# A nanobody against NAD(P)H-dependent oxidoreductase subunit E

The target was subunit E of an NAD(P)H-dependent oxidoreductase from a Dehalococcoidia bacterium, possibly a single domain of it, and the binder was a 117-residue nanobody. All structures and binding changes described here were predicted by computation, and none was measured.

Target sequence: MERVEMMTTVAVDKADEIVDKYEGKSNALIQILLEIQHEDRWLSKEVLTRVGERLATPLSQIYQIATFYKAFSLAPRGQHMVTACMGR

Starting nanobody: QVQLQESGGGLVQAGGSLRLSCAASGSSLSTDLVGWYRQAPGKQRELVAVIGRERSYYADSVKGRFTISRDNAKNTVYLQMDSLRPEDTAVYYCNALDTSWPIKSYWGQGTQVTVSS

The two are predicted to dock like this:
């Protein structure tokens, strides 16, 4: 529990920095999500919730956008892509 | 560098149609995310639609009425707006995101759409 809370706090702090870079403007939502994913390799529920709060944007709209663009990752495997061997 | 020019706005009766164009110069839009946003007086600029390479996103308020499309030969993105309502009245802006790192964002100057009842 304590480690999960620390990792969540670090990820939320990074997301806040990126939101601040775009001055909390909701018209930068896609750009913000792209930068967060470049940093974290995925988009967690905790981070997306915080972005929605900062941009005054419904979480449902954030998820619609995050699922529309296939380059976004919503799974915690985000730092590494383990490629299965072609010979399986 | 990308420069964007919107056109096609105007005054239309409720139930009517308009087609907005976003023409790009300087660089191709074929690999970018291109979106339409709108801003009504006293409101924040809101996302209307986005087109990527294979898929499009629409805000719930415009689904089934608006269609975003792309003509790569003309380096242009369109927003076909059908069944227009007074609440669609806004300045419409085109935005292009170059998703190469670092991300670059380009905005047009806007085109006014006014829907009268």
């Amino acid at each position: 529990m304590e480690r999960v809370e620390m990792m969540t706090t670090v990820a939320v702090d990074k997301a806040d920095e990126i939101v601040d870079k775009y001055e909390g403007k909701s018209n930068a939502l896609i750009q913000i999500l792209l930068e967060i994913q470049h940093e974290d390799r995925w988009l967690s529920k905790e981070v997306l919730t915080r972005v929605g709060e900062r941009l005054a944007t419904p979480l449902s709209q954030i998820y619609q956008i995050a699922t529309f663009y296939k380059a976004f990752s919503l799974a915690p495997r985000g730092q590494h892509m383990v490629t299965a061997c072609m010979g399986r | 560098q990308v420069q964007l020019q919107e056109s096609g706005g105007g005054l239309v009766q409720a139930g009517g149609s308009l087609r907005l164009s976003c023409a790009a110069s300087g660089s191709s839009l074929s690999t970018d995310l291109v979106g339409w946003y709108r801003q009504a007086p006293g409101k924040q600029r809101e996302l209307v639609a986005v087109i990527g390479r294979e898929r499009s996103y629409y805000a719930d308020s415009v689904k089934g009425r608006f269609t975003i499309s792309r003509d790569n030969a003309k380096n242009t993105v369109y927003l076909q707006m059908d069944s227009l309502r007074p609440e669609d009245t806004a300045v419409y802006y085109c935005n292009a995101l170059d998703t190469s790192w670092p991300i670059k964002s380009y905005w047009g100057q806007g085109t006014q759409v006014t829907v009268s009842s």

Residues are numbered sequentially along each chain, not by an antibody scheme. The starting design lay across helices and adjoining loops of the target. Its CDR3 met the target's Ile30, Gln31, Leu34, Glu35 and His38. CDR1 and CDR2 gathered around the target's Phe68, with binder Glu54 forming a salt bridge to target Lys70, while framework residues reached the target's Ser26, Asn27 and Ile65. Each variant was made from the running best and compared with it.

1. Leu33Trp, in CDR1, greatly reduced predicted binding. The leucine had rested against the target's Phe68 and Tyr69, and the variant could not be placed reliably. The indole was probably too bulky for this space.

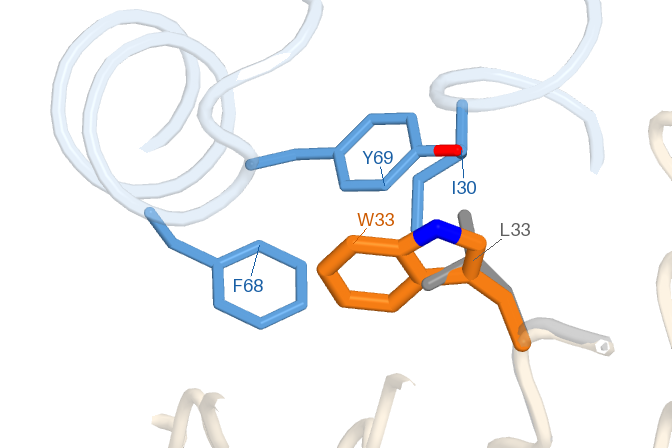
Leu33Trp, overlaid on the earlier pose, with the old side chain gray, the new one orange, and target Ile30, Phe68 and Tyr69 blue. In every panel, a dashed line is a polar contact in that particular model; some don't hold up in repeat predictions, and the text doesn't count them.

2. Trp101Gly, in CDR3, was predicted to be very harmful. The tryptophan had covered the target's Glu35 and His38, and no dependable pose emerged without it. Glycine removed that packing surface and may also have loosened the loop.

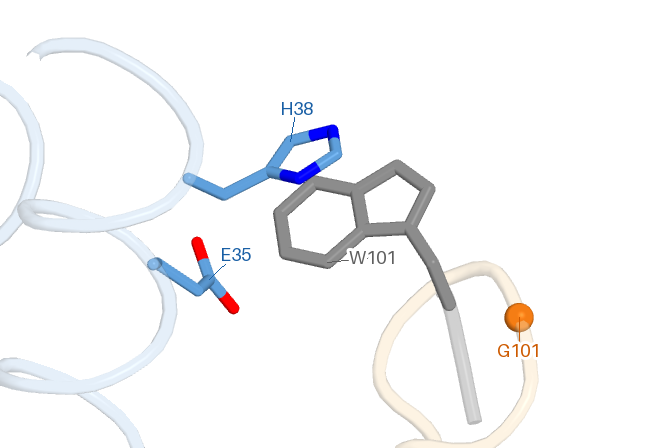
Trp101Gly with target Glu35 and His38.

3. With Gly52Thr in CDR2, predicted binding was reduced. Glycine had only grazed the target's Phe68, whereas threonine packed against Phe68 and Tyr69. The added contact did not explain the loss, though a branched residue may have strained a backbone suited to glycine.

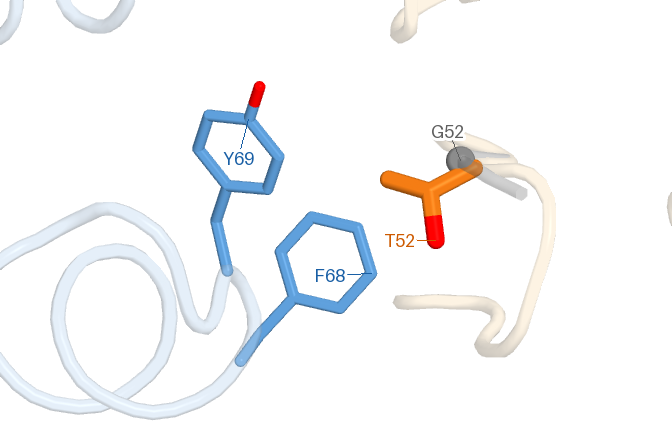
Gly52Thr with target Phe68 and Tyr69.

4. Arg55Ile and Ser56Ala, together in CDR2, sharply reduced predicted binding. The arginine had leaned on the target's Phe68, which the serine scarcely reached. The variant's placement was uncertain, and the effects of the two substitutions could not be separated.

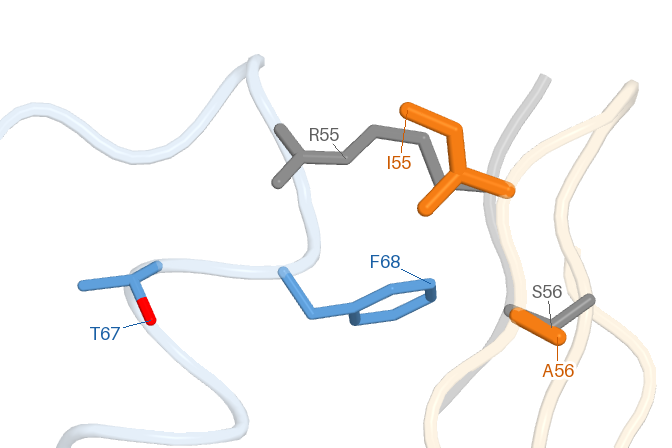
Arg55Ile and Ser56Ala, overlaid on the earlier pose, with target Thr67 and Phe68.

5. Ser105Thr, in CDR3, left predicted binding essentially unchanged. Both side chains only brushed the target's Gln31, so the extra methyl group apparently had little to do. The substitution was not kept.

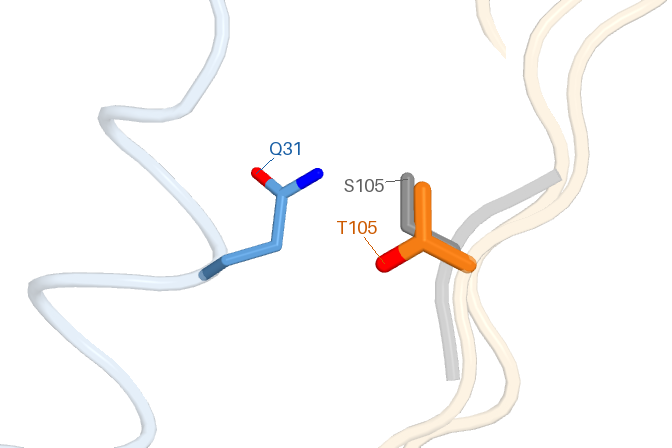
Ser105Thr with target Gln31.

6. Leu97Met, in CDR3, was predicted to be harmful. Methionine retained the packing on the target's Ile30 and Gln31, and binder Thr99 gained contacts with target Leu34 and Tyr69. The contacts offered no explanation, but the less flexible leucine may have fitted at a lower cost.

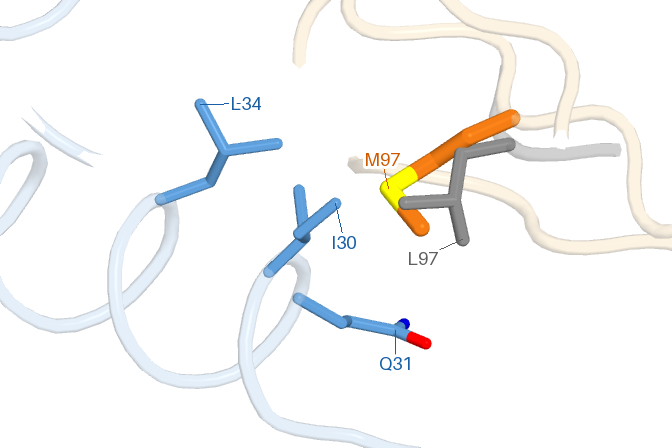
Leu97Met with target Ile30, Gln31 and Leu34.

7. Combining Tyr57Phe in CDR2 with Ile103Glu in CDR3 reduced predicted binding. Phenylalanine kept the tyrosine's packing on the target's Gln64, Ile65 and Phe68. Glu103 touched target Leu34, as isoleucine had, and made a backbone hydrogen bond to Gln31, but it brought a negative charge close to Glu35. Repulsion was a plausible cause, although neither substitution was tested alone.

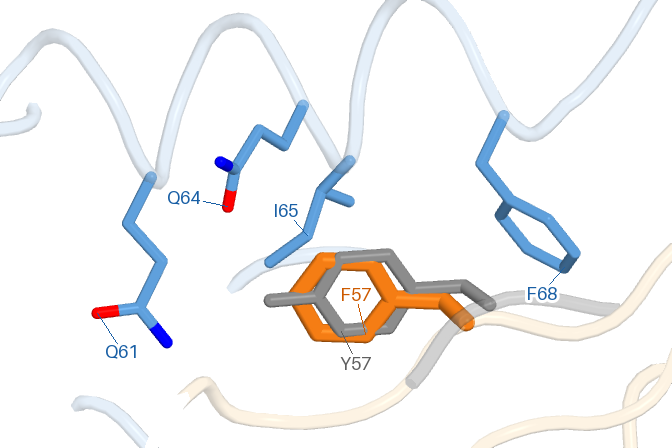
Tyr57Phe with target Gln61, Gln64, Ile65 and Phe68.

8. Ile103Tyr, in CDR3, improved predicted binding. Isoleucine had packed on the target's Gln31 and Leu34. Tyrosine stretched along Leu34, Glu35 and His38, with a hydrogen bond to His38 and a backbone hydrogen bond to Gln31. A neutral ring with a polar tip appeared to suit this partly polar helix face, outweighing the lost contacts of binder Gln44 with target Ser26 and binder Trp101 with target Glu35. This variant became the running best.

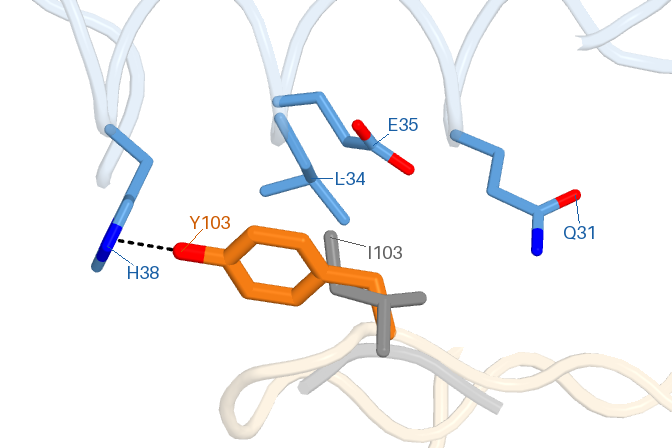
Ile103Tyr with target Gln31, Leu34, Glu35 and His38.

9. After Tyr57Lys in CDR2, predicted binding fell steeply. Lysine still reached the target's Gln64 and Phe68 but lost the ring's contact with Ile65. The salt bridge from binder Glu54 to target Lys70 also disappeared, and binder Arg55 lay near that lysine's like charge. Replacing a broad ring with a charged chain seemed to unsettle the whole loop.

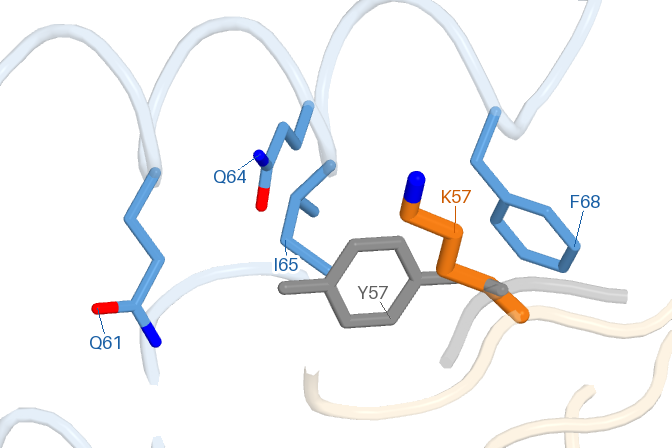
Tyr57Lys with target Gln61, Gln64, Ile65 and Phe68.

10. Arg55Glu in CDR2, paired with Trp101Tyr in CDR3, was predicted to be helpful. Arginine had packed on the target's Phe68 and hydrogen-bonded to the Thr67 backbone. Glutamate instead lay against Phe68, Tyr69 and Lys70 and bonded to the Lys70 backbone, while Tyr101 preserved the packing on target His38. An acid plausibly suited the neighborhood of Lys70 better than a base, but neither substitution could be credited alone. Both were carried into the running best.

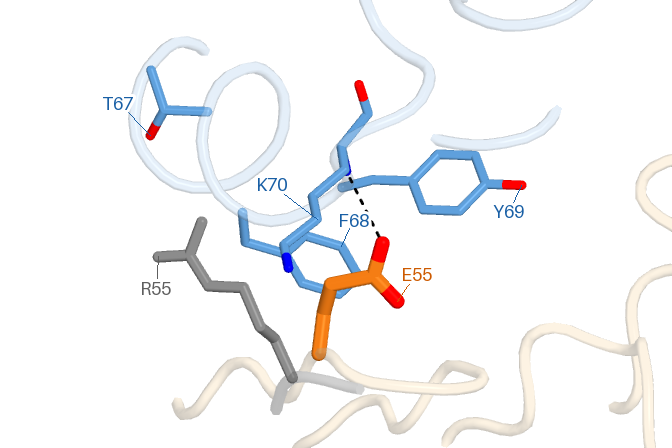
Arg55Glu with target Thr67, Phe68, Tyr69 and Lys70.

11. Ser56Met, in CDR2, was predicted to be harmless, with no clear gain. Like serine, methionine hardly met the target's Phe68, suggesting a position at the edge of the interface. The running best kept its serine.

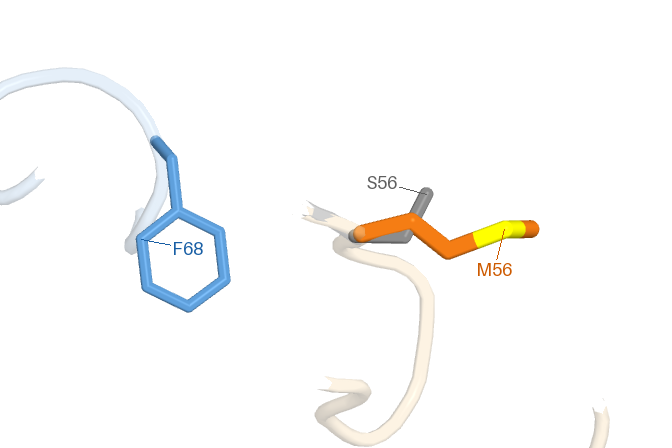
Ser56Met with target Phe68.

12. Tyr101Lys and Pro102Leu, neighbors in CDR3, together reduced predicted binding severely. The tyrosine had lain against the target's His38, and the proline had skimmed Glu35. No trustworthy pose was found. Loss of the ring, loss of the proline's hold on loop shape, or both could have been responsible.

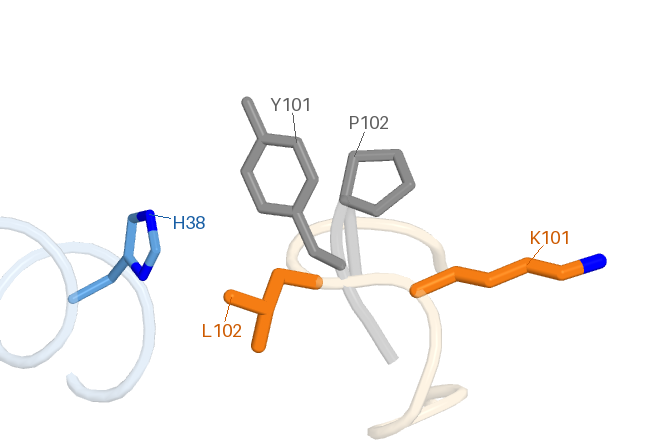
Tyr101Lys and Pro102Leu with target His38.

13. Leu33Ile in CDR1 with Leu97Thr in CDR3 was predicted to be harmful. Isoleucine kept the contact with the target's Tyr69 and added Ile30. Threonine, however, barely reached Gln31 and Leu34, where Leu97 had packed against both and against Ile30. Binder Tyr37 also lost its hydrogen bond to the target's Asn27 backbone. Poorer hydrophobic filling at position 97 was a likely contributor, though it was not isolated.

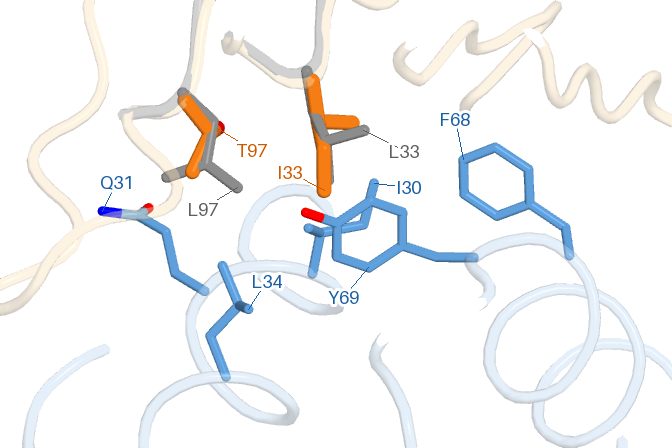
Leu33Ile and Leu97Thr with target Ile30, Gln31, Leu34, Phe68 and Tyr69.

14. When Leu33Ala in CDR1 accompanied Tyr57Leu in CDR2, predicted binding was greatly reduced. Alanine still touched the target's Tyr69, and Leu57 still touched Gln64, Ile65 and Phe68, but the tyrosine's hydrogen bond to Gln64 was gone. Binder Val50 also drew away from target Ile30. The two smaller side chains may have filled the site too loosely.

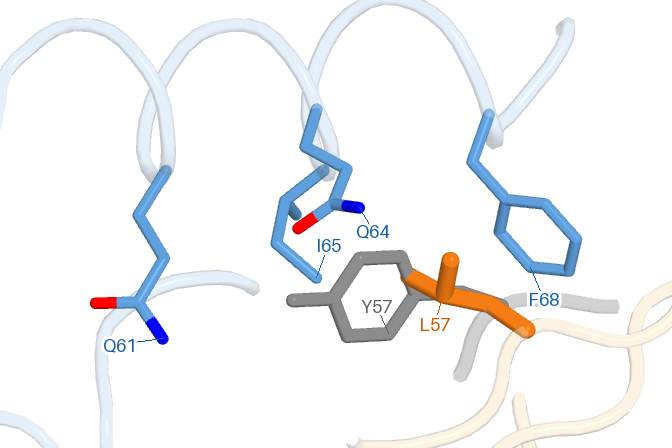
Tyr57Leu with target Gln61, Gln64, Ile65 and Phe68.

15. Leu33Phe in CDR1 and Tyr103Leu in CDR3 together proved very harmful in the prediction, which yielded no reliable pose. The first added bulk beside the target's Tyr69, and the second removed the ring and hydroxyl that had engaged His38. Either could have caused the loss.

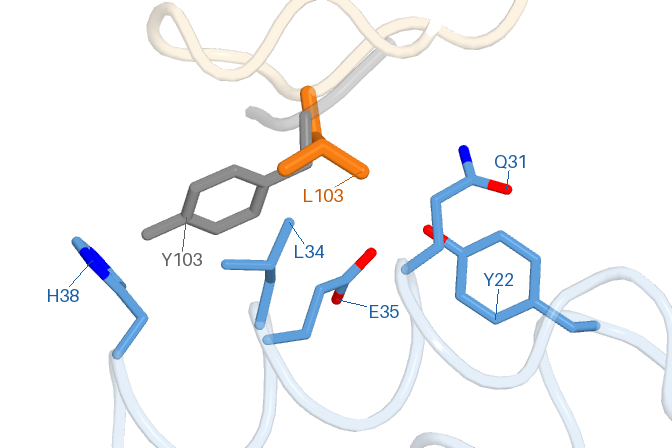
Tyr103Leu, overlaid on the earlier pose, with target Tyr22, Gln31, Leu34, Glu35 and His38.

16. Leu33Glu, in CDR1, caused a large drop in predicted binding. The leucine had packed on the target's Tyr69, and the variant had no well-defined placement. Burying a carboxylate in these largely nonpolar surroundings was probably costly.

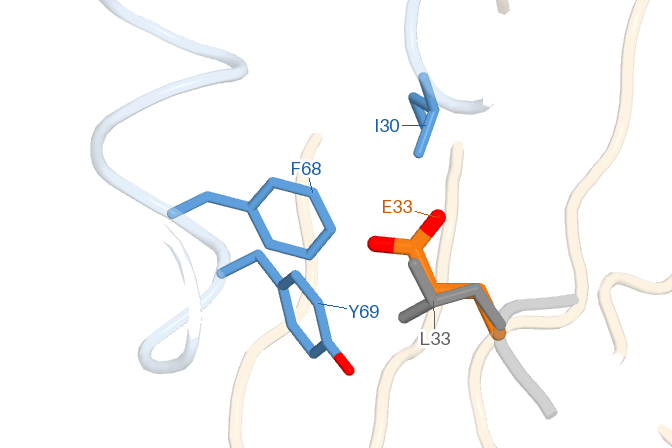
Leu33Glu, overlaid on the earlier pose, with target Ile30, Phe68 and Tyr69.

17. With Glu55Ile in CDR2 and Tyr103Thr in CDR3, predicted binding was much reduced, and the pose was uncertain. Isoleucine lacked the polar group suited to the target's Lys70 loop, and threonine was presumably too short to span target Leu34 to His38. Their separate effects remained unknown.

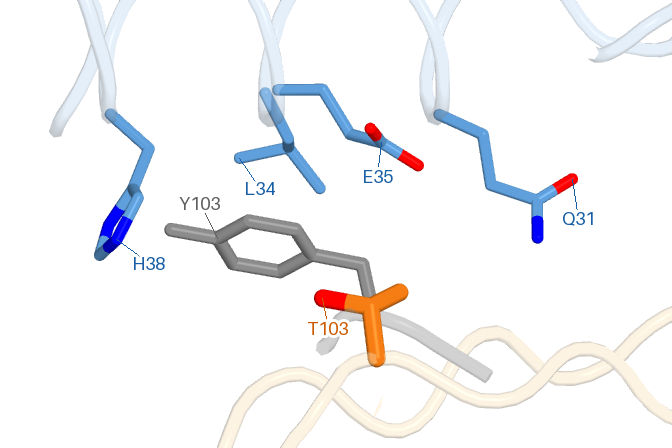
Tyr103Thr, overlaid on the earlier pose, with target Gln31, Leu34, Glu35 and His38.

18. Tyr103Trp, in CDR3, strongly reduced predicted binding. Tryptophan kept the backbone hydrogen bond to the target's Gln31 and the packing on Leu34, Glu35 and His38, but lost the hydrogen bond to His38. That loss and the wider ring may both have mattered, since the otherwise similar contacts hardly accounted for so large a drop.

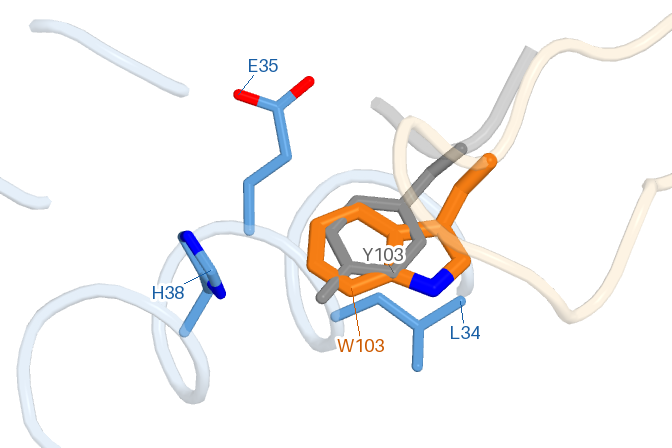
Tyr103Trp with target Leu34, Glu35 and His38.

The best design overall was variant 10, carrying Arg55Glu, Trp101Tyr and Ile103Tyr. Its predicted binding was greatly improved over the start, and its interface was modelled with confidence.

Final nanobody: QVQLQESGGGLVQAGGSLRLSCAASGSSLSTDLVGWYRQAPGKQRELVAVIGREESYYADSVKGRFTISRDNAKNTVYLQMDSLRPEDTAVYYCNALDTSYPYKSYWGQGTQVTVSS

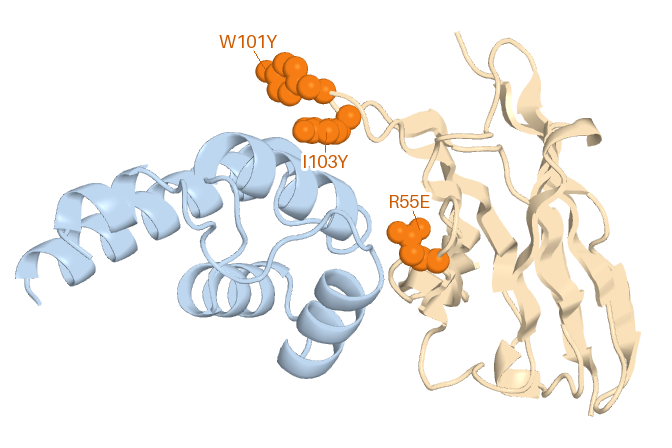
The final complex, with the target pale blue, the binder pale orange, and side chains that differ from the start as orange spheres.

The predictions favored aromatic binder residues at both ends of the site. Tyr103 lay along the target's Leu34, Glu35 and His38 and hydrogen-bonded to His38, with a second ring at position 101 beside it. Tyr57 covered the target's Gln64, Ile65 and Phe68. Between them, leucine was preferred at binder position 33, against target Tyr69, and at 97, against target Ile30, Gln31 and Leu34. Binder Glu54 and Glu55 complemented the target's Lys70 loop, while framework Tyr37, Leu47 and Trp107 supported the interface at target Asn27 and Ile65.

On the binder, the predictions argued against great bulk or an acid at 33, threonine in place of Gly52, lysine at 57, removal of the ring at 101, and tryptophan or probably an acid at 103. Positions 56 and 105 tolerated the single substitutions tried but gained nothing. Side chains matched in size and polarity to their patch of the target were favored over those that merely added contacts.